# Shaping a nanobody against a bacterial ferredoxin

Our target is a bacterial 4Fe-4S ferredoxin, a kind of protein that carries electrons on iron-sulfur clusters. The site spans helices, short strands and loops, and mixes charged side chains with nonpolar ones.

Here is the target: MSEPEEKRSAPKGASVSRRTFALGAVGACAVVGLGGVKYLPSQTLCRPPGGQDEEQLVAGCVHCEKCREVCPHNAIAPAHIEQGILNARTPRMNFKSGWCDFCENEPGGPKCIAVCPTHALTEVDPTAVIIGIAELNRDWCLAAKGMGCHECVDVCTYEALELGYDNVPVVDADACNGCGACELACISLSAGSITTGATDRAIVVKPTEEAGA

And here is our starting binder, a nanobody: EVQLVESGGGLVQPGGSLRLSCAASGFTLSRNDYIHWVRRAPGKGEELVARLVPQLGSTYYADSVKGRFTISADISKNTAYLQMNSLRVEDTAVYYCAREVVIDDEDDFVVEEFHWGQGTLVTVSS

In silico complex, binder last:
Amino acid sequence: MSEPEEKRSAPKGASVSRRTFALGAVGACAVVGLGGVKYLPSQTLCRPPGGQDEEQLVAGCVHCEKCREVCPHNAIAPAHIEQGILNARTPRMNFKSGWCDFCENEPGGPKCIAVCPTHALTEVDPTAVIIGIAELNRDWCLAAKGMGCHECVDVCTYEALELGYDNVPVVDADACNGCGACELACISLSAGSITTGATDRAIVVKPTEEAGA
Amino acid sequence: EVQLVESGGGLVQPGGSLRLSCAASGFTLSRNDYIHWVRRAPGKGEELVARLVPQLGSTYYADSVKGRFTISADISKNTAYLQMNSLRVEDTAVYYCAREVVIDDEDDFVVEEFHWGQGTLVTVSS
């Protein structure tokens, strides 16, 4: 029993062995291979409200996961090492698991900021913070295939999404704050494994730097 | 043991109603789960019939069932439902419940998995 099995509920079909194999091989050769260099650069990530200063967040985060535990929508997850060694275990948004309503009905503001013991998540105006910008992949979008989908438009409360004249959703980047409701609602991956060959949701929130590039 | 068990299928005449149930065992349904109903008609592929996103209170329905079918979940009973009204012969199929789970931890990539029930047969015929 040299290494504990990953405790996921995932069945044998999950690619656990691929990730486990890659980490095992890299562990043996971590200092020599160009394969390991992909963990040195930091991937730009969608951060919880108050985490938009990357340097402050990475320097201050003690990896306690209190922000994840307190999130009422289960939208915060730890970053993986594949997203950058310095990012590892710092908070990122996971909009497949939940969405961020900016805790707009909470008297003390965002719970993730309030609970942060080092203030790595800093005080921000929750009405002004931008987590990211939604980006539509037309190749995977059911609406772009003529199937009449408008799920992301229906859930957007910030009027950042509307149907264009061709009935495909259009993102207004000036109105979007990156709340993630559209990504959470998108059915293209679950329906697209049947109809479009999609490997991700057709609409995803991207960090502003990545979305602008 | 994680299982989804569908029930409530059977023979019904056109215009009739059925309520399918999807009972979860070995885990507790949460508002963070995605719930699907998928059907497979004889000789045909799979069709996504309905999807519930409990966190958003949002539902999706295939055009073929809009206005006739309603998806819901009762977390306290650990059960999801598909209410099927105004049934047509074309609705004859095996109906499957599916739970979409997002797995995300430090050691793995984000993985979206589907856990399927074994299906319940609905036959609509006179």

We number residues sequentially along each chain, without an antibody scheme. Every structure and ranking here is computed rather than measured, so anything I say about binding is a prediction. Each mutant is made from the best design so far and compared with it.

## The binding loops CDR3 and CDR2

We begin with F114I, in CDR3, which ranks lower. The binder's Phe114 rests against the target's Ser190, and with isoleucine the complex cannot be modelled with confidence. The broad ring may cover that spot better than a branched chain does.

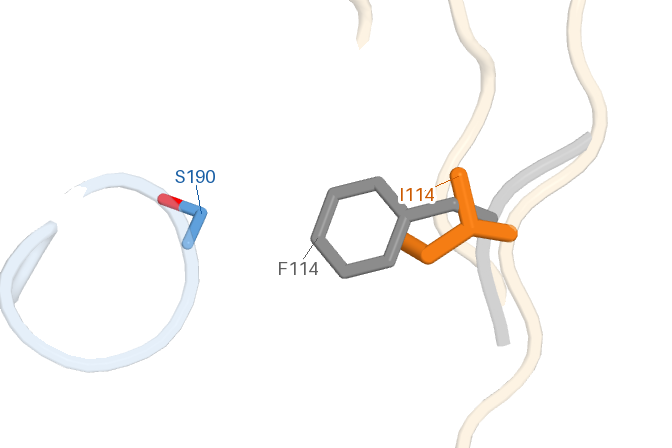
F114I, laid onto the earlier pose, with the old side chain gray, the new one orange and the target's Ser190 blue. Throughout, dashed lines are the polar contacts of just the one model drawn; the text counts only contacts that most of the models share.

I103S, in the same loop, also ranks lower. The binder's Ile103 has no consistent target partner and the mutant has no reliable placement, so contacts don't explain the result. Perhaps isoleucine supports the loop's own shape.

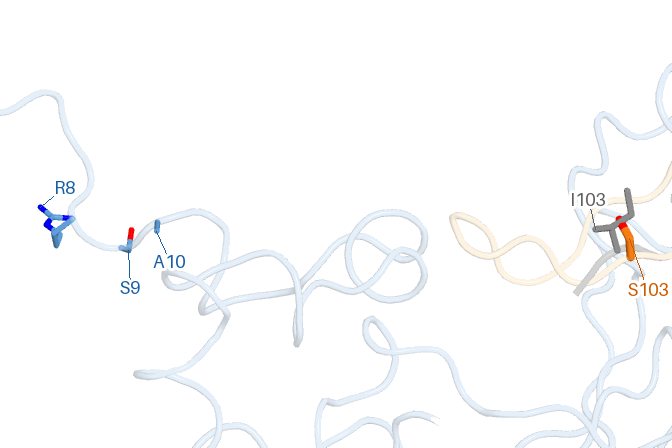
I103S, shown with the target's Arg8, Ser9 and Ala10.

Over in CDR2, L56D ranks far lower. The binder's Leu56 nestles against the target's Trp99, Leu184 and Ala185, and aspartate leaves the docking uncertain. A carboxylate would have to shed water to enter this nonpolar patch, probably with little in return.

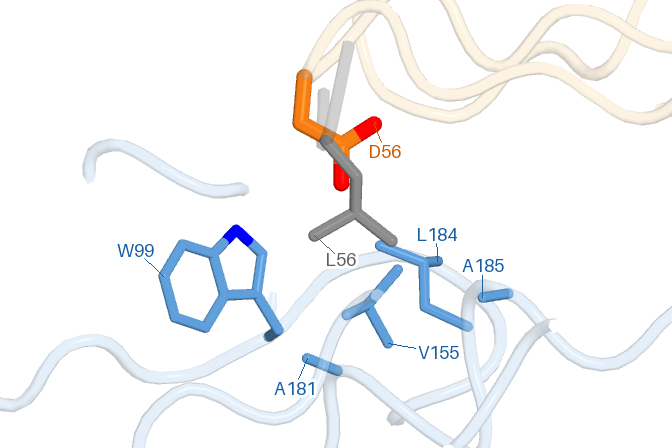
L56D, laid onto the earlier pose, among the target's Trp99, Val155, Ala181, Leu184 and Ala185.

With F114R we get a far lower ranking. A flexible, charged chain replaces the ring that lay on the target's Ser190, and again no dependable pose emerges. Both replacements suggest that this position prefers an aromatic ring. We still hold the starting design.

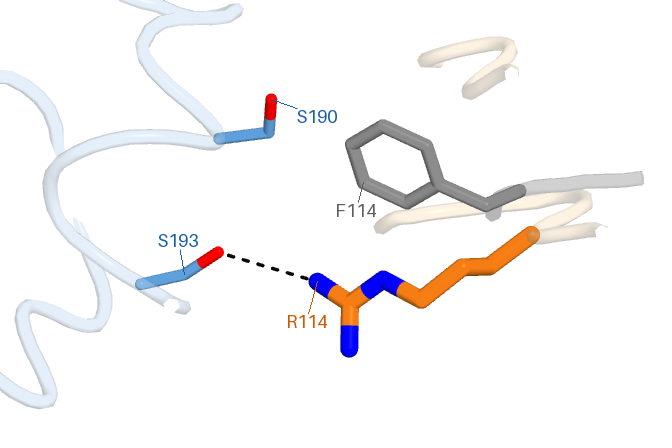
F114R, with the target's Ser190 and Ser193.

## The middle of CDR3

D104L ranks higher, and we carry it forward. The binder's Asp104 had hydrogen bonds to the target's His80 and Asn94 and a salt bridge to Arg92. Leucine trades them all for packing against the target's Pro78.

Other contacts shift too. The binder's Leu56 reaches the target's Ala181, its Val102 meets the target's Ser97, and its Glu112 leaves the target's Leu189. Backbone bonding to the target's His80 passes from the binder's Asp105 and Asp108 to Asp107. The loop seems to resettle, and nonpolar packing may be worth more here than polar bonds that compete with water.

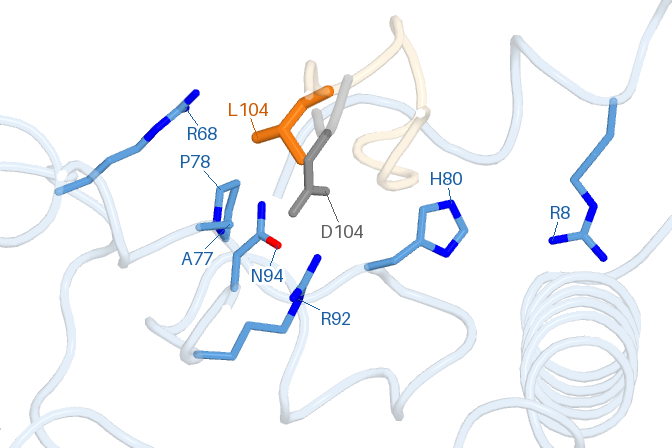
D104L, with target residues including Pro78, His80, Arg92 and Asn94.

V110D ranks higher too, becoming the best design so far. The binder's Val110 simply leaned on the target's Asn94. Aspartate hydrogen-bonds to that residue and forms a salt bridge with the target's Arg92, which plausibly explains the gain. Notice that the arginine has an acidic partner again, from a different position.

Meanwhile, the binder's Asn32 and Asp108 settle against the target's Asn74 and His80, respectively, and the binder's Asp107 loses its backbone bond.

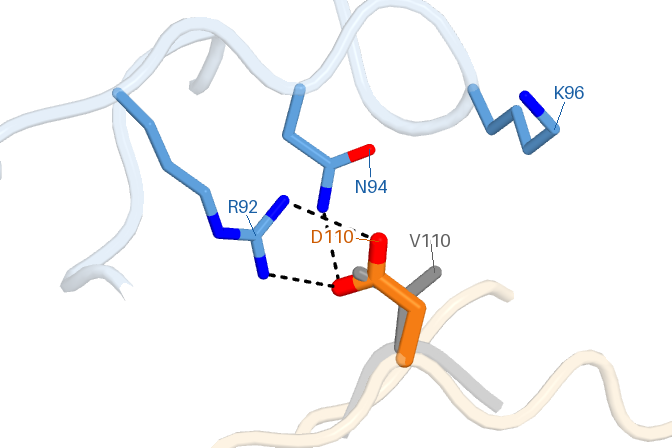
V110D, beside the target's Arg92, Asn94 and Lys96.

At the same position, D110Q ranks far lower. Glutamine still hydrogen-bonds to the target's Arg92 and Asn94, but being neutral, it cannot form a salt bridge. The bridge from the binder's Glu112 to the target's Arg201 disappears as well. I infer that hydrogen bonds alone cannot replace the charge, and the aspartate stays.

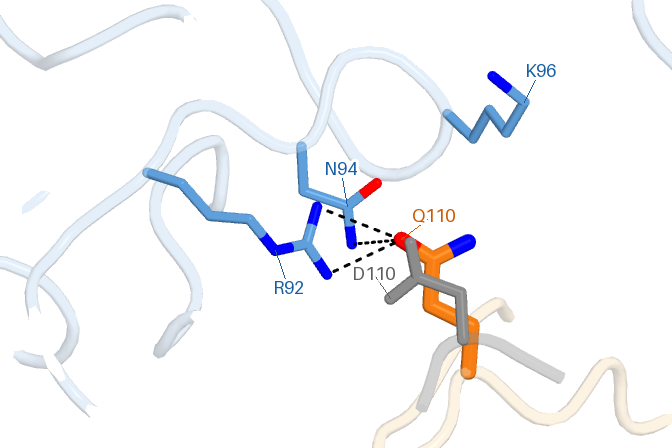
D110Q, with the target's Arg92, Asn94 and Lys96.

## Across the binding face

T59R, in CDR2, leaves the ranking about level, so we keep threonine. Either side chain only grazes the target's Glu151. An opposite charge nearby evidently does not guarantee a salt bridge.

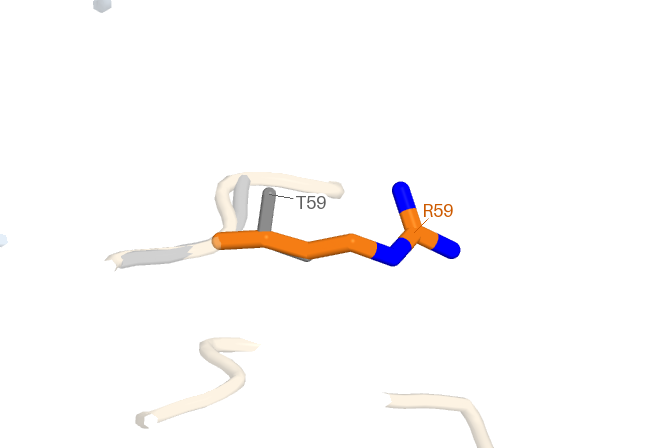
T59R, with no target residue near enough to draw.

R51Q drops the design far lower. The binder's Arg51, also in CDR2, hydrogen-bonds to the backbone of the target's Ala185 and lies against Ile187, despite the like charge of the target's Arg201 nearby. With glutamine, the nanobody docks differently and bonds to the backbone of the target's Ala191 instead. Arginine's anchoring apparently outweighs any repulsion.

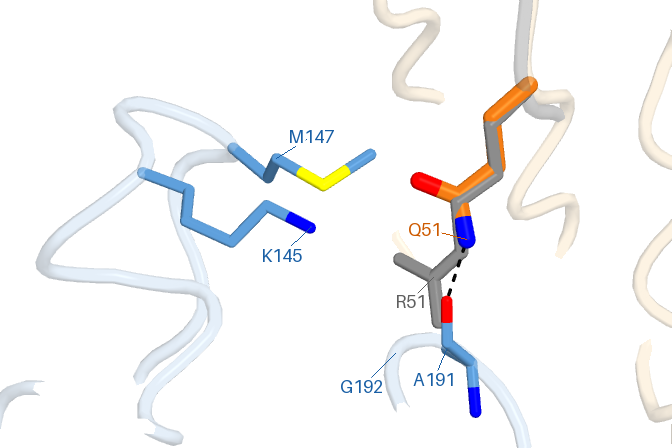
R51Q, with the old binder laid onto the new pose, and the target's Lys145, Met147, Ala191 and Gly192.

Back in CDR3, D110G also ranks far lower. Glycine has no side chain to offer the target's Arg92 and Asn94, and the nanobody's placement becomes uncertain. The lost charge is again a likely cause, perhaps compounded by a floppier loop.

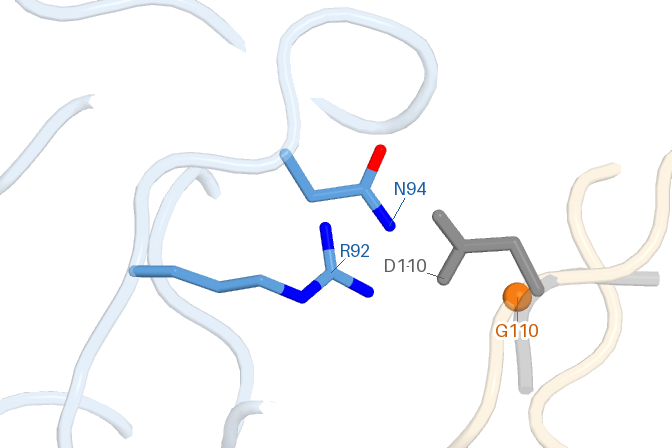
D110G, with the target's Arg92 and Asn94.

In CDR1, Y34M ranks higher and joins the changes we keep. The binder's Tyr34 packed against the target's Leu184 and hydrogen-bonded to Arg201 and to the backbones of Lys96 and Leu184. Methionine retains only the packing.

The binder's Arg51 now bonds to that Leu184 backbone, while giving up its contact with the target's Ile187. A slimmer, flexible side chain may preserve the nonpolar contact while making room for arginine.

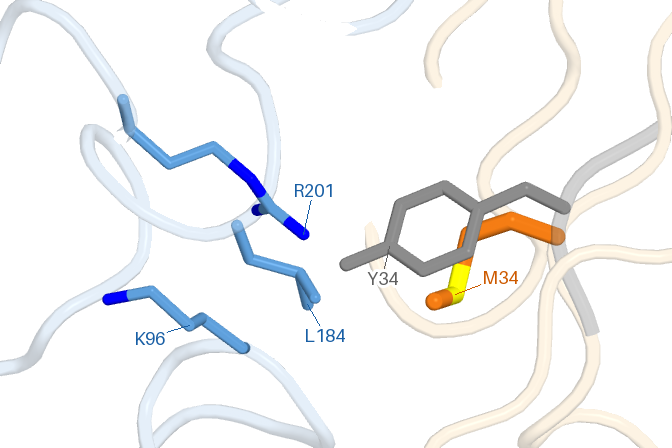
Y34M, beside the target's Lys96, Leu184 and Arg201.

## Around the target's His80 and Pro72

D108E, in CDR3, ranks about the same and is not kept. The binder's Asp108 sits against the target's Pro78 and His80 and forms a salt bridge with Arg89. The longer glutamate makes just a hydrogen bond from its backbone to His80, so that bridge appears dispensable.

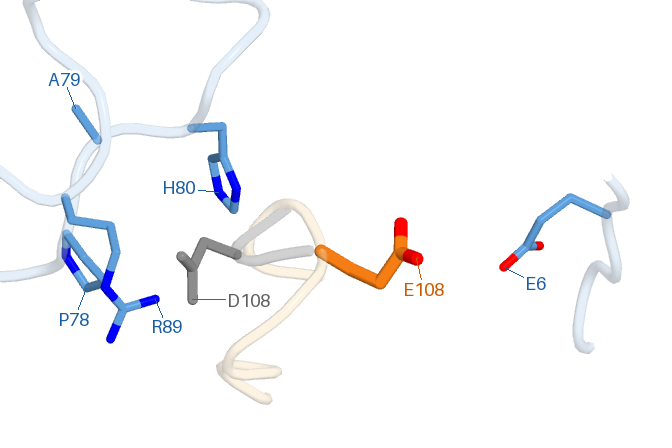
D108E, with target residues including Pro78, His80 and Arg89.

Next door, F109I makes no real difference to the ranking, and phenylalanine stays. Its ring touches the target's His80 and Glu82, whereas isoleucine reaches only His80. The binder's Asp108 also loses its salt bridge, and its Arg31 loses a hydrogen bond to the backbone of the target's Pro72. Covering the histidine may be enough here.

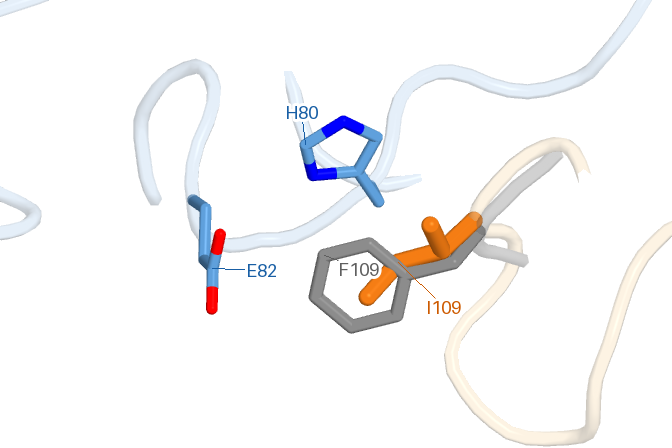
F109I, with the target's His80 and Glu82.

R31N, in CDR1, comes out about even, and we leave it behind. The binder's Arg31 bonds to the backbone of the target's Pro72, while asparagine finds no lasting partner. That bond seems to contribute little.

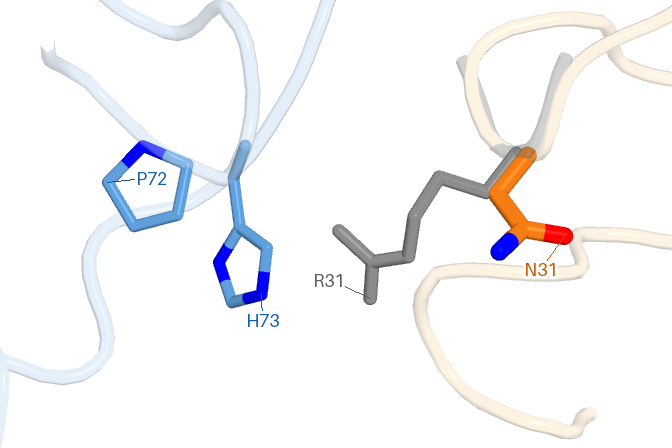
R31N, near the target's Pro72 and His73.

The ranking also holds steady for N32S, so asparagine remains. The binder's Asn32 rests on the target's Asn74, while the smaller serine merely brushes His73, Asn74 and Ser97. The binder's Arg31 loses its bond again, and its Glu112 comes near the like charge of the target's Asp200. This stretch of CDR1 looks tolerant.

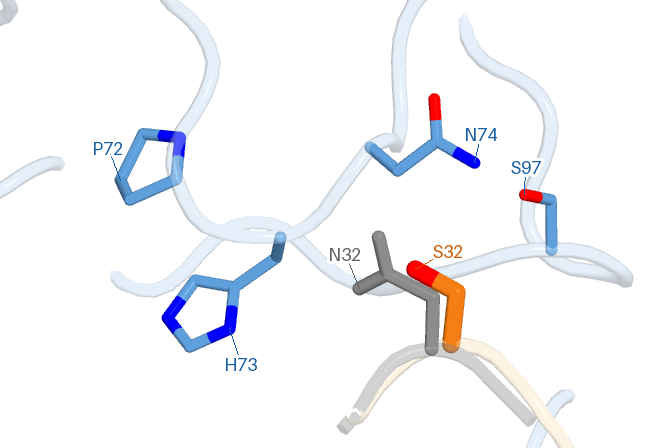
N32S, with the target's Pro72, His73, Asn74 and Ser97.

## CDR2 against the helical patch

V53M ranks lower. The binder's Val53 fits against the target's Leu184, whereas methionine contacts Ala185 instead. The binder's Arg31 also loses its bond, but we have seen that happen without cost. More likely, compact valine suits this space better than a long chain.

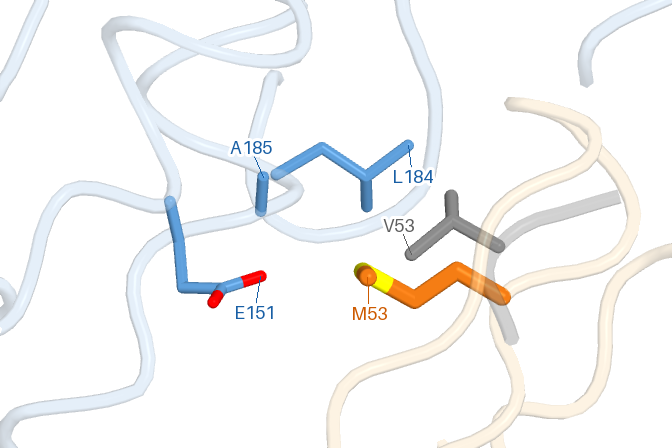
V53M, beside the target's Glu151, Leu184 and Ala185.

R51V ranks far lower. The binder's Arg51 donates hydrogen bonds to the backbones of the target's Leu184 and Ala185. Valine's side chain cannot do that and only skims the target's Ile187, with the nanobody in a different pose. As with glutamine, the result suggests that arginine's reach and donor groups help set the orientation.

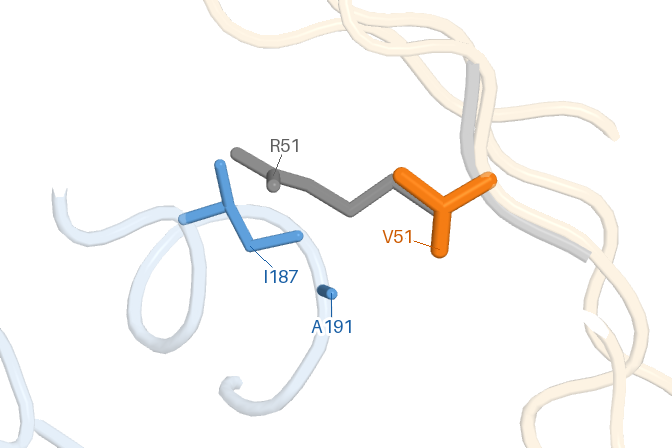
R51V, with the old binder laid onto the new pose, and the target's Ile187 and Ala191.

## The whole interface

The best design overall carries Y34M, D104L and V110D. It ranks far higher than the start, and its interface is predicted with confidence.

Here is its sequence: EVQLVESGGGLVQPGGSLRLSCAASGFTLSRNDMIHWVRRAPGKGEELVARLVPQLGSTYYADSVKGRFTISADISKNTAYLQMNSLRVEDTAVYYCAREVVILDEDDFDVEEFHWGQGTLVTVSS

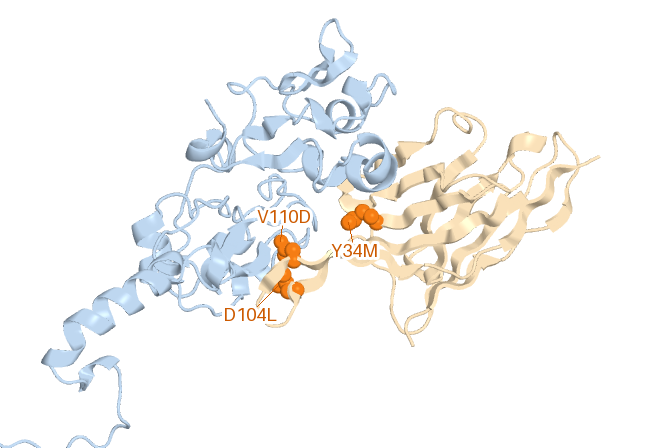
The final complex, with the target pale blue, the binder pale orange and the side chains changed by Y34M, D104L and V110D as orange spheres.

So what does this target want? Around its Trp99, Leu184 and Ala185, the predictions favor nonpolar binder side chains that fit: Leu56, a compact Val53 and a flexible Met34. Beside them, they favor Arg51 reaching to the target's backbone.

In CDR3, they favor a nonpolar Leu104 against the target's Pro78 and a negative Asp110 facing its Arg92 and Asn94. The binder's Glu100 and Glu112 pair with the target's Arg201 in the model, though neither is tested by a change. Binder positions 31, 32, 59, 108 and 109 tolerate the replacements tried.

The predictions argue against putting an acid at binder position 56, lengthening Val53, neutralizing Asp110 or replacing Arg51. They also favor keeping the binder's Ile103 and Phe114, although neither makes a steady contact in the final complex. Above all, they favor polar bonds in the right places over simply having more of them.